Q: The target is a type II toxin-antitoxin system VapC family toxin from Cyanophyceae, and the binder is a small designed protein.
Target sequence: MSSILLDTHAFIWMAEDDSKLPLSVKSQIESTENVFVSIVSFWEIALKSQKERVFLEIDFNEIEARFALTRFKLLDISIQDTIRVYNLPFYLKEHRDPFDRLLISQAINRSLPLASCDKAFDAYPIEKVWA
Starting binder: MSLSAFRLALAILREIFVAIRLWREAGGDGPAGRRRFKRDYRRELARIDREFRSAAREHPELYAEFRRAIEESRRRVQ

In silico complex, binder last:
């Protein structure tokens, strides 16, 4: 059973059909049976978009209903994920982002390939997928 | 779910992410920023709507179902 986890940027770019997502990666996502998006990505998007809410015509509250129409699967956080975060080394300064650390931990714990262009993730024992 | 149905669902989700991105690009909540956002978002919505209607011809029942799901979500949040 083929599976892939999207990082937050890959998820957004896939939804927007943004050219920053390489065509090879888009094709792989479209052909993969189980495409996961982490609850961590929704948390990151919510926190980083909070001040924009009052001025948007489209209410962020609709995101669950819209996501549910897709075939994406939601990946929750487990206690084991938090234990992994606790033990995850800091190899670089950019490895301090708590959203990234949780995504990496989820990918490690589930042996999921991770779609991401972030080279900082190369230090960790994950299969990174990018052009 | 078929690839065309999946792409249809992504177009609906895209409306939220495009709005967030365009609002950030417009540079805040002043009158000029609001005008830039409204102009750019209206243009993008029209583009998304054309893509959605084109794909919906392959799945007319999903078009109605997707629109109803969004309306129900709005009522739950209200």
């Amino acid at each position: 059973m083929s599976s892939i986890l999207l990082d937050t940027h890959a998820f957004i770019w896939m939804a927007e059909d943004d050219s920053k997502l390489p065509l090879s990666v888009k094709s792989q996502i479209e052909s993969t049976e189980n495409v996961f998006v982490s609850i961590v990505s929704f948390w990151e998007i919510a926190l980083k978009s909070q001040k924009e809410r009052v001025f948007l015509e489209i209410d962020f509250n609709e995101i669950e209903a819209r996501f549910a129409l897709t075939r994406f699967k939601l990946l929750d956080i487990s206690i084991q994920d938090t234990i992994r975060v606790y033990n995850l080394p800091f190899y670089l300064k950019e490895h301090r982002d708590p959203f990234d650390r949780l995504l990496i931990s989820q990918a490690i714990n589930r042996s999921l390939p991770l779609a991401s262009c972030d080279k900082a993730f190369d230090a960790y024992p994950i299969e990174k997928v990018w052009a | 779910m078929s690839l065309s149905a999946f792409r249809l669902a992504l177009a609906i989700l895209r409306e939220i992410f495009v709005a967030i991105r365009l609002w950030r690009e417009a540079g805040g909540d002043g009158p000029a920023g609001r005008r830039r956002f409204k102009r750019d978002y209206r243009r993008e919505l029209a583009r998304i709507d054309r893509e959605f209607r084109s794909a919906a011809r392959e799945h007319p029942e999903l078009y109605a179902e997707f629109r109803r799901a969004i309306e129900e979500s709005r009522r739950r949040v209200q």
Everything said here about structure or binding is the output of a structure prediction model; none of it has been measured in a laboratory. The first variant puts tyrosine in place of Leu13 in the binder's first helix, glutamate in place of Asp29 in a loop, and glycine in place of Ala69 and asparagine in place of Arg74 in the third helix. What happens?

A: With these four edits, computed binding goes down by a large margin, and the starting design remains the running best. Leu13 had packed against the target's Phe11, Ala15 and Arg66, Asp29 against its Phe55, and Arg74 had formed a salt bridge with its Glu62. The model no longer settles on a placement for the variant, so no new contacts can be read. Tyrosine's extra bulk and polar hydroxyl may suit Leu13's greasy spot poorly, but the four edits can't be separated.

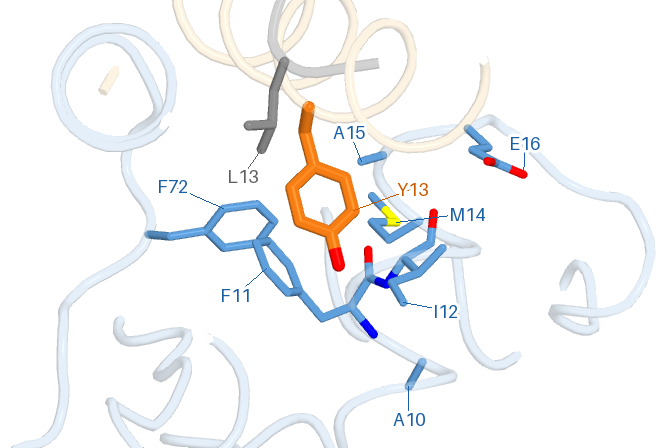
Tyrosine in place of Leu13, laid onto the earlier design's pose, with the old side chain gray, the new one orange and target residues including Phe11, Met14 and Ala15 blue. Throughout, dashed lines are the polar contacts of just the one model drawn; only those that persist from model to model count as bonds in the text.

Q: What about methionine in place of both Leu3 and Leu10, in the first helix?

A: Computed binding goes down sharply with this pair of edits, so neither is kept. Leu3 had rested on the target's Glu30, and Leu10 on its Met14 and Phe72. Again the predicted pose is too uncertain to interpret. Methionine is as greasy as leucine but longer and more flexible, so the loss may be one of fit; which position matters more is unresolved.

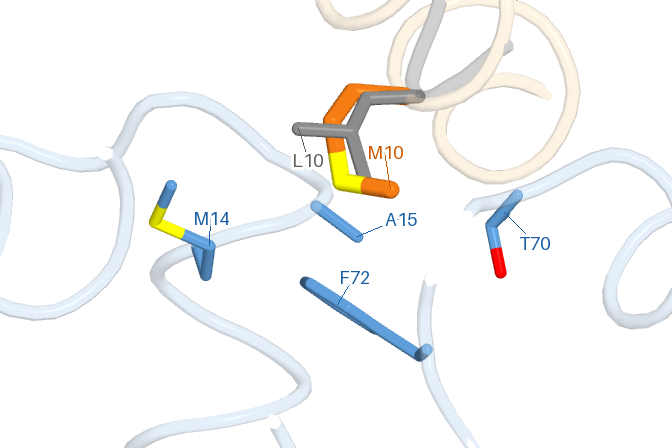
Methionine in place of Leu10, with the target's Met14, Ala15, Thr70 and Phe72.

Q: The next variant has tyrosine in place of Leu10 and of Ile12, methionine in place of Ala19, and isoleucine in place of Tyr41 in the second helix. How does it compare?

A: It fares far worse: computed binding goes down a long way, and the starting design still stands. Leu10 had covered the target's Met14 and Phe72, Ile12 its Arg66 and Leu69, and Tyr41 its Ile58, while Ala19 made only slight contact with Leu56. None of these can be traced in the variant, whose pose is unreliable. Two large tyrosines on one helix may crowd the interface, though the other two edits could contribute.

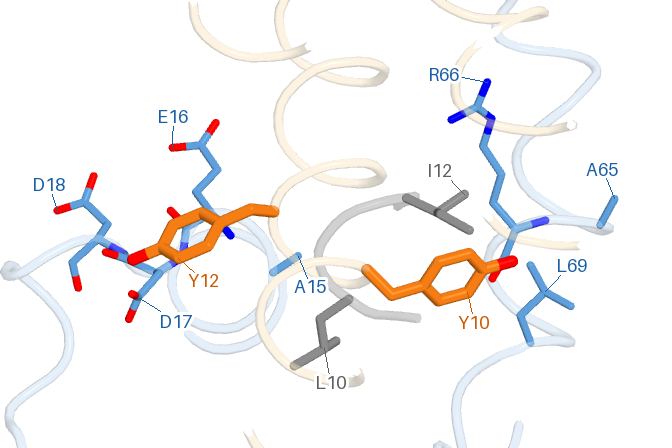
Tyrosine in place of Leu10 and of Ile12, laid onto the earlier design's pose, near the target's Ala15, Arg66 and Leu69.

Q: And aspartate in place of Ala46 with alanine in place of Arg53, both in the second helix?

A: Computed binding goes up by a large margin, and both edits are carried forward. Yet neither position has a steady target contact, before or after. Elsewhere, Leu62 gains packing on the target's Leu69, while Phe66 loses its contact there, Ile70 leaves Arg66, and Arg74 loses its salt bridge with Glu62. Glu51 also comes near Asp17, a like charge. These contacts don't account for so large a gain; an effect within the binder itself is possible but not shown.

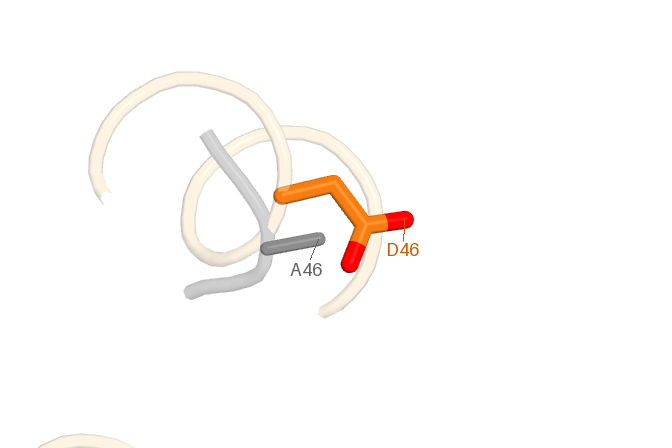
Aspartate in place of Ala46, where no target residue is close enough to be drawn.

Q: On that new running best, what do phenylalanine in place of Met1, leucine in place of Phe6, leucine in place of Ile20 and leucine in place of Phe37 do?

A: Together these four edits send computed binding down by a large margin, and they are dropped. Met1 had touched the target's Thr70 and Arg71, Phe6 the same pair plus Phe72, and Ile20 its Ser49 and Leu56; Phe37 had no steady contact. The model offers no dependable pose for the variant. All four swaps exchange one greasy side chain for another, so any cause probably lies in shape rather than polarity, and the culprit can't be named.

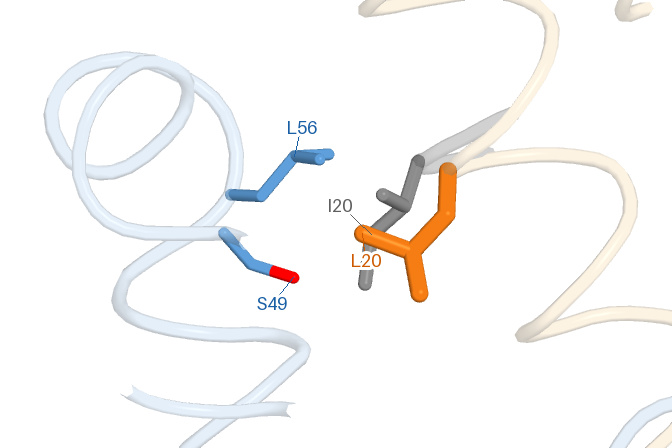
Leucine in place of Ile20, laid onto the earlier design's pose, near the target's Ser49 and Leu56.

Q: Now asparagine in place of Trp23, near the end of the first helix, and alanine in place of Ser73 in the third?

A: Computed binding goes up, and this pair becomes part of the running best. Trp23 had packed on the target's Glu52 and Phe55. Asn23's side chain instead hydrogen-bonds to the backbone of those two residues and rests on Val54. Ser73 touches nothing on the target, and neither does Ala73. A small polar side chain that pairs with exposed backbone may offset the lost aromatic surface, but the gain belongs to the pair.

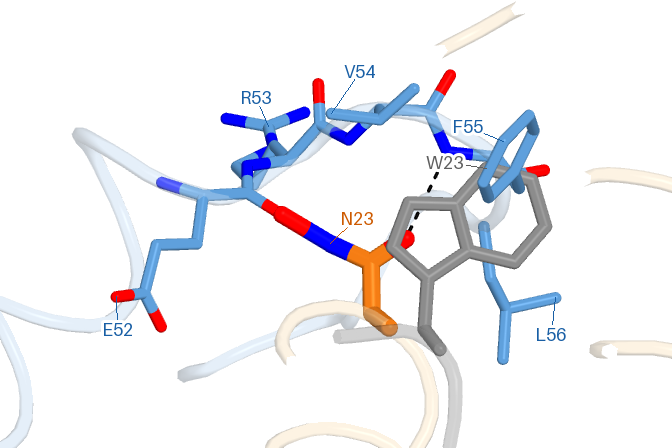
Asparagine in place of Trp23, with the target's Glu52, Val54 and Phe55 among the residues drawn.

Q: Suppose leucine goes in place of Ile12, isoleucine in place of Glu15, tryptophan in place of Asn23, and lysine in place of Glu72 in the third helix.

A: Computed binding goes up again, and all four edits are carried forward, which restores the original tryptophan at position 23. Leu12 keeps its backbone hydrogen bond to the target's Arg66 but no longer packs on Leu69. Ile15 gives up Glu15's salt bridge with Arg66. Trp23 returns to Glu52 and Phe55, at the cost of Asn23's hydrogen bonds. Lys72 forms a salt bridge with Glu62, where Glu72 had no steady contact; that pairing of opposite charges is a plausible help, though not an isolated one.

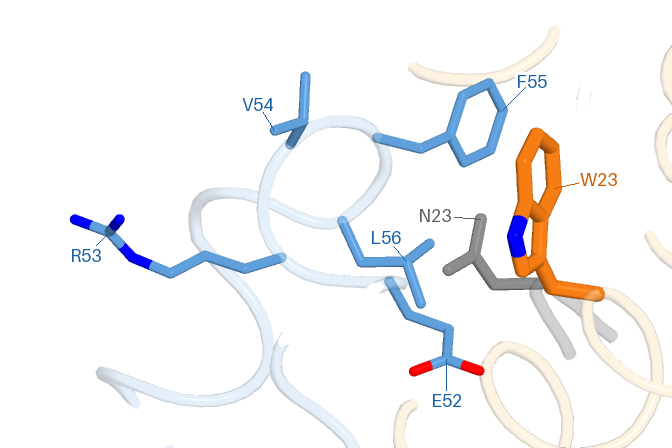
Tryptophan in place of Asn23, with the target's Glu52, Phe55 and Leu56 among the residues drawn.

Q: What follows from glutamine in place of Leu13, tyrosine in place of Arg24, histidine in place of Glu51 and threonine in place of Ala69?

A: Computed binding goes down heavily, and the running best is unchanged. Leu13 now packs on the target's Phe11, Arg66 and Phe67. Arg24 has a salt bridge with Glu52 and side-chain hydrogen bonds to Ser49 and the backbone of Lys48. Glu51 lies near Asp17, and Ala69 just grazes Arg66. The variant's pose is too unsure to show what replaces them. Polar glutamine may be a poor match for Leu13's greasy neighbors, but three other edits came with it.

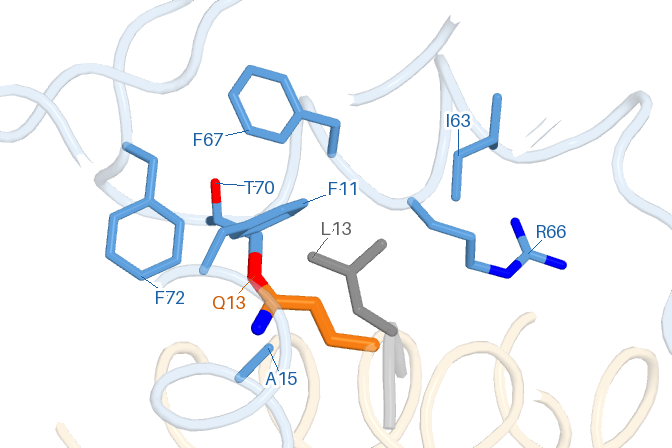
Glutamine in place of Leu13, near the target's Phe11, Ile63 and Phe67.

Q: And isoleucine in place of Ala9 with lysine in place of Phe17, both in the first helix?

A: This variant also sees computed binding go down by a wide margin, so both edits are set aside. Ala9 sits against the target's Leu69 and Thr70. Phe17 has far more company: Phe11, Ile12, Ala15, Glu16, Ile45 and Ile63. With lysine there, the model finds no convincing arrangement. Placing a charge among so many greasy residues is likely costly, although the bulkier Ile9 may share the blame.

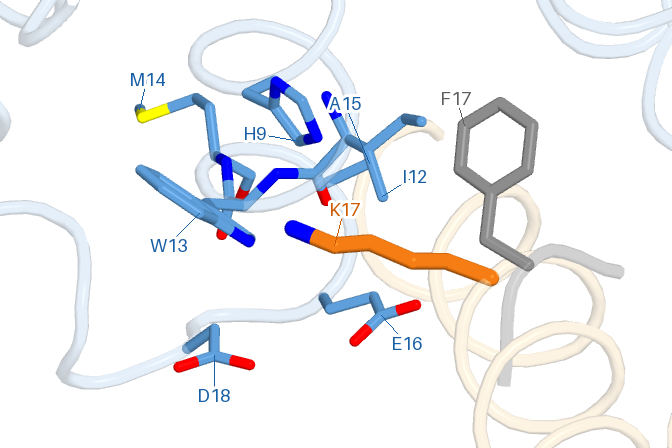
Lysine in place of Phe17, laid onto the earlier design's pose, with the target's Ile12, Ala15 and Glu16 among the residues drawn.

Q: Take leucine in place of Met1, alanine in place of Leu10, valine in place of Ala19 and arginine in place of Lys72.

A: Computed binding goes down, a plain loss rather than a huge one, and the running best holds. Leu1 keeps Met1's contacts with the target's Thr70 and Arg71, and Val19 gains packing on Glu52 and Leu56. Arg72 keeps the salt bridge with Glu62 but comes close to the like-charged Arg66. Ala10, however, loses Leu10's packing on Met14 and Phe72. That lost greasy surface is a likely contributor, not a proven one.

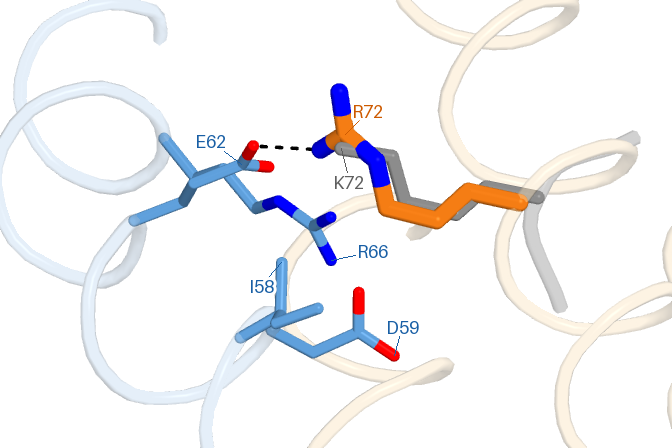
Arginine in place of Lys72, with the target's Ile58, Asp59, Glu62 and Arg66.

Q: How about arginine in place of Ala9 and leucine in place of Arg14?

A: Computed binding goes down greatly, and neither edit is kept. Arg9 still packs on the target's Leu69 and Thr70 and even adds a side-chain hydrogen bond to the backbone of Leu69. Leu14 stays on Glu16 but loses Arg14's packing on Ala15 and its side-chain hydrogen bond to the backbone of Glu16. Those losses may matter, yet they seem too small to explain the size of the drop.

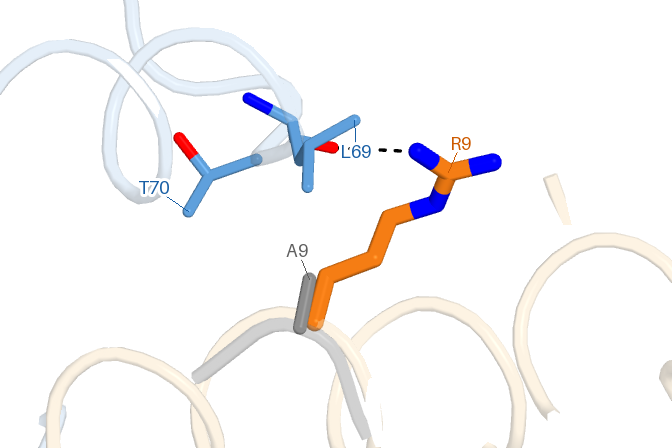
Arginine in place of Ala9, beside the target's Leu69 and Thr70.

Q: In the third helix, what of glutamine in place of both Leu62 and Glu65?

A: Computed binding stays about level, so the running best is kept. Leu62 had packed on the target's Leu69, and Gln62 has no steady contact. Gln65 still rests on Leu69, as Glu65 did. This edge of the interface may simply carry little weight.

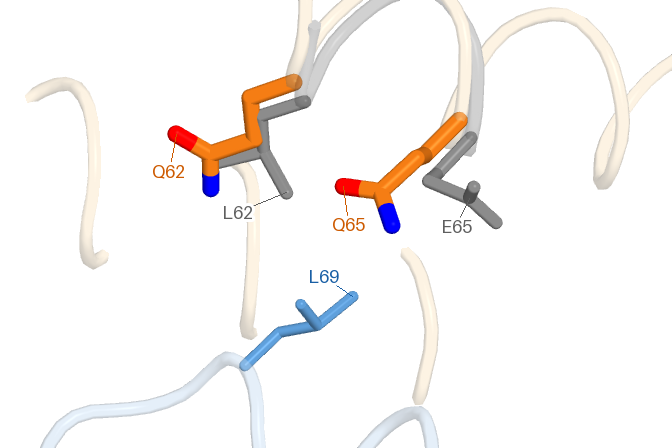
Glutamine in place of Leu62 and of Glu65, near the target's Leu69.

Q: And arginine in place of Phe6, with phenylalanine in place of Glu65?

A: There is next to no change in computed binding, and neither edit is adopted. Phe6 had packed on the target's Thr70, Arg71 and Phe72. Arg6 keeps only Arg71, a like charge, while its side chain hydrogen-bonds to the backbone of Glu30. Phe65 stays on Leu69. The new hydrogen bond may balance the lost packing.

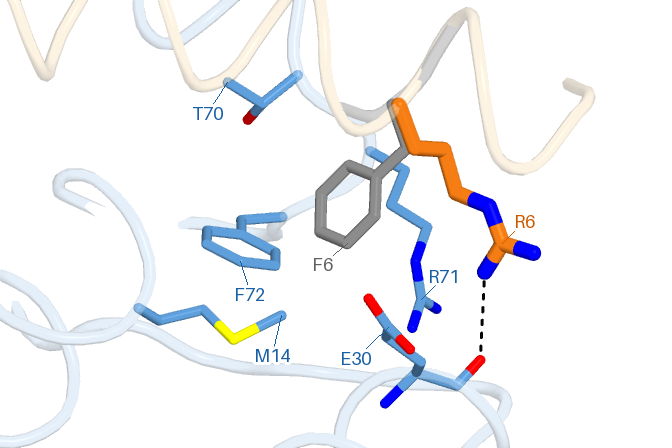
Arginine in place of Phe6, with the target's Glu30, Arg71 and Phe72 among the residues drawn.

Q: Next come tyrosine in place of Arg14, leucine in place of Phe17, aspartate in place of Tyr41 and lysine in place of Glu51.

A: Computed binding goes down by a large margin, leaving the running best as it was. Arg14 and Phe17 both have substantial contacts, the first on the target's Ala15 and Glu16, the second in its greasy cluster around Phe11 and Ile63. Tyr41 only skims Asp59, and Glu51 sits near Asp17. No trustworthy pose emerges. Leucine is greasy but smaller than phenylalanine and not aromatic, so it may fill the cluster less well; the other edits leave this open.

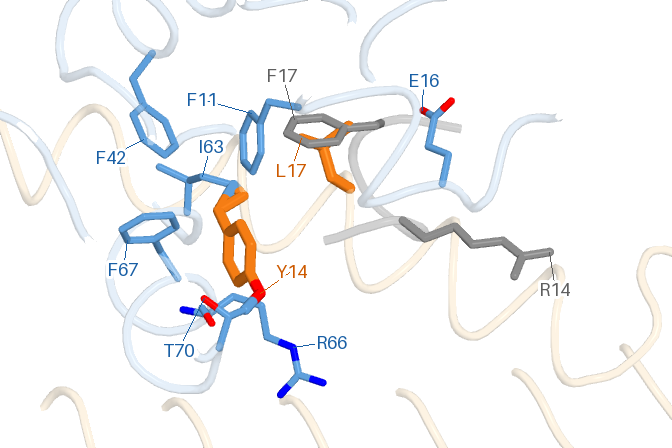
Leucine in place of Phe17 and tyrosine in place of Arg14, with the target's Phe11, Glu16 and Ile63 among the residues drawn.

Q: What if lysine replaces Ile15, glutamine replaces Phe17, tyrosine replaces Arg24 and alanine replaces Glu65?

A: Here too computed binding goes down steeply, and all four edits are discarded. Ile15 only brushes the target's Arg66, and Glu65 packs on Leu69. Phe17 and Arg24 hold much more, the latter through Lys48, Ser49 and Glu52. The variant can't be placed with any assurance. A polar glutamine amid Phe17's greasy neighbors is a reasonable suspect, and Lys15 would also bring a like charge toward Arg66.

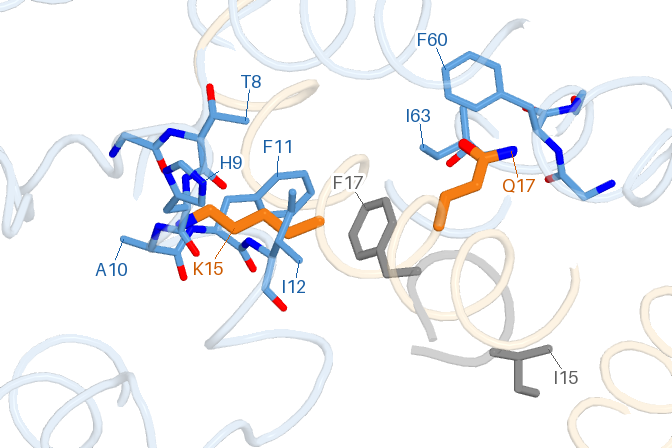
Glutamine in place of Phe17 and lysine in place of Ile15, laid onto the earlier design's pose, with the target's Phe11, Ile12 and Ile63 among the residues drawn.

Q: Consider leucine in place of Phe6 and leucine in place of Arg24.

A: Computed binding hardly moves, and the running best stays. Leu6 keeps the target's Thr70 and Phe72 and trades Arg71 for Glu30. Leu24 still packs on Glu52 but has none of Arg24's salt bridge or hydrogen bonds. Polar contacts must repay the water they displace, which may be why losing them costs so little here.

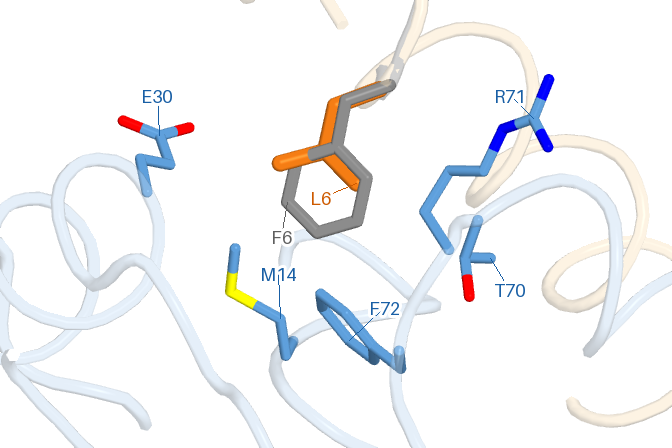
Leucine in place of Phe6, with the target's Met14, Glu30 and Phe72 among the residues drawn.

Q: And alanine in place of Glu51, together with phenylalanine in place of Arg76 near the end of the third helix?

A: Computed binding is essentially unchanged, so neither edit is taken up. Ala51 removes a negative charge from the neighborhood of the target's Asp17. Phe76 packs on Leu56, which Arg76 barely reached. Phe17, meanwhile, loses its contact with Ile63. These small shifts may cancel out.

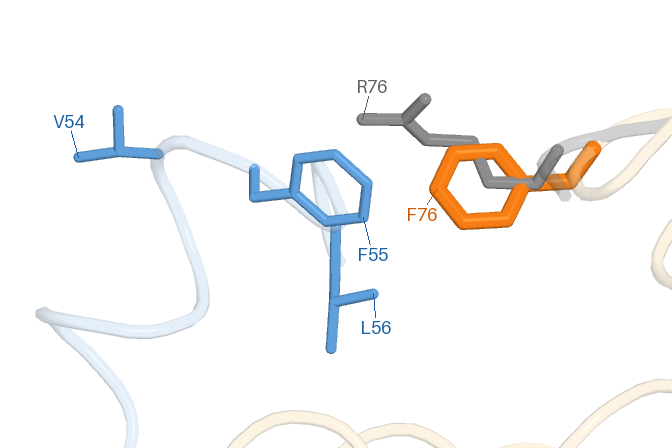
Phenylalanine in place of Arg76, with the target's Val54, Phe55 and Leu56.

Q: Finally for this position, leucine in place of Phe6 with alanine in place of Leu22?

A: Computed binding comes out about even, and the running best is retained. Leu6 again touches the target's Glu30, Thr70 and Phe72. Position 22 has no steady target contact with either residue. Leucine may simply keep enough greasy surface at position 6.

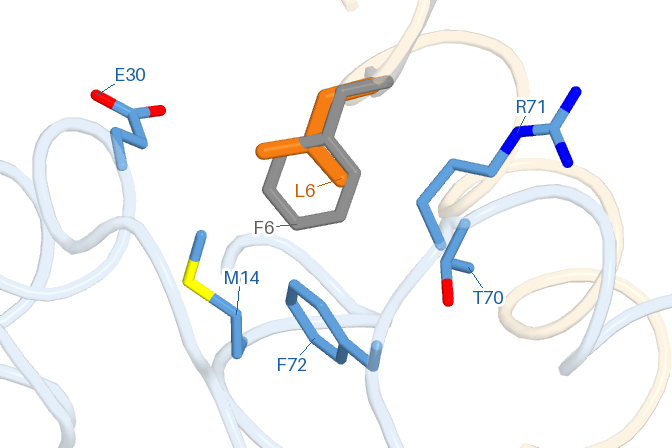
Leucine in place of Phe6, with the target's Glu30, Thr70 and Arg71 among the residues drawn.

Q: Which design is best overall?

A: It is the one that took on Leu12, Ile15, Trp23 and Lys72. Compared with the start it also has Asp46, Ala53 and Ala73, while Trp23 matches the original. Its computed binding is far above the starting design's.
Best design: MSLSAFRLALALLRIIFVAIRLWREAGGDGPAGRRRFKRDYRRELDRIDREFASAAREHPELYAEFRRAIEKARRRVQ

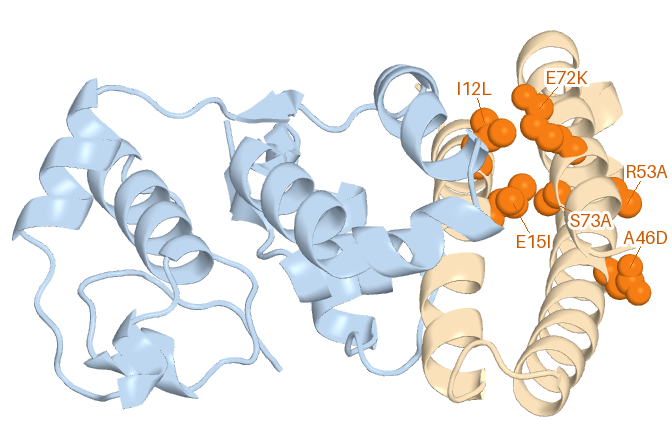
The whole final complex, with the target pale blue, the binder pale orange and the side chains that differ from the start shown as orange spheres.

Q: What does this target want from a binder?

A: The predictions favor a first helix that carries most of the interface. Position 17 favors phenylalanine, set among the target's Phe11, Ile12, Ala15, Ile45 and Ile63; lysine, leucine and glutamine all appear in variants that fall far behind. Positions 10 and 13 favor leucine, and every replacement tried there came with a loss. Position 9 seems to favor small alanine, and position 14 arginine. Because each of these edits had company, these are leanings rather than proofs.

Other places are more forgiving. Position 6 accepts leucine or arginine at little predicted cost, though leucine there was also part of one large loss. Arg24 can become leucine, while tyrosine appears only in losing groups. Position 23 works with tryptophan or asparagine, and positions 62 and 65 tolerate change. At position 72, a positive charge can pair with the target's Glu62.

What to avoid, on these predictions, is putting charged or polar side chains into the greasy cluster around Phe11 and Ile63, or trimming Leu10. It is also worth looking beyond the contacts: the large computed gain with Asp46 and Ala53 came from positions that don't touch the target, and its cause remains open.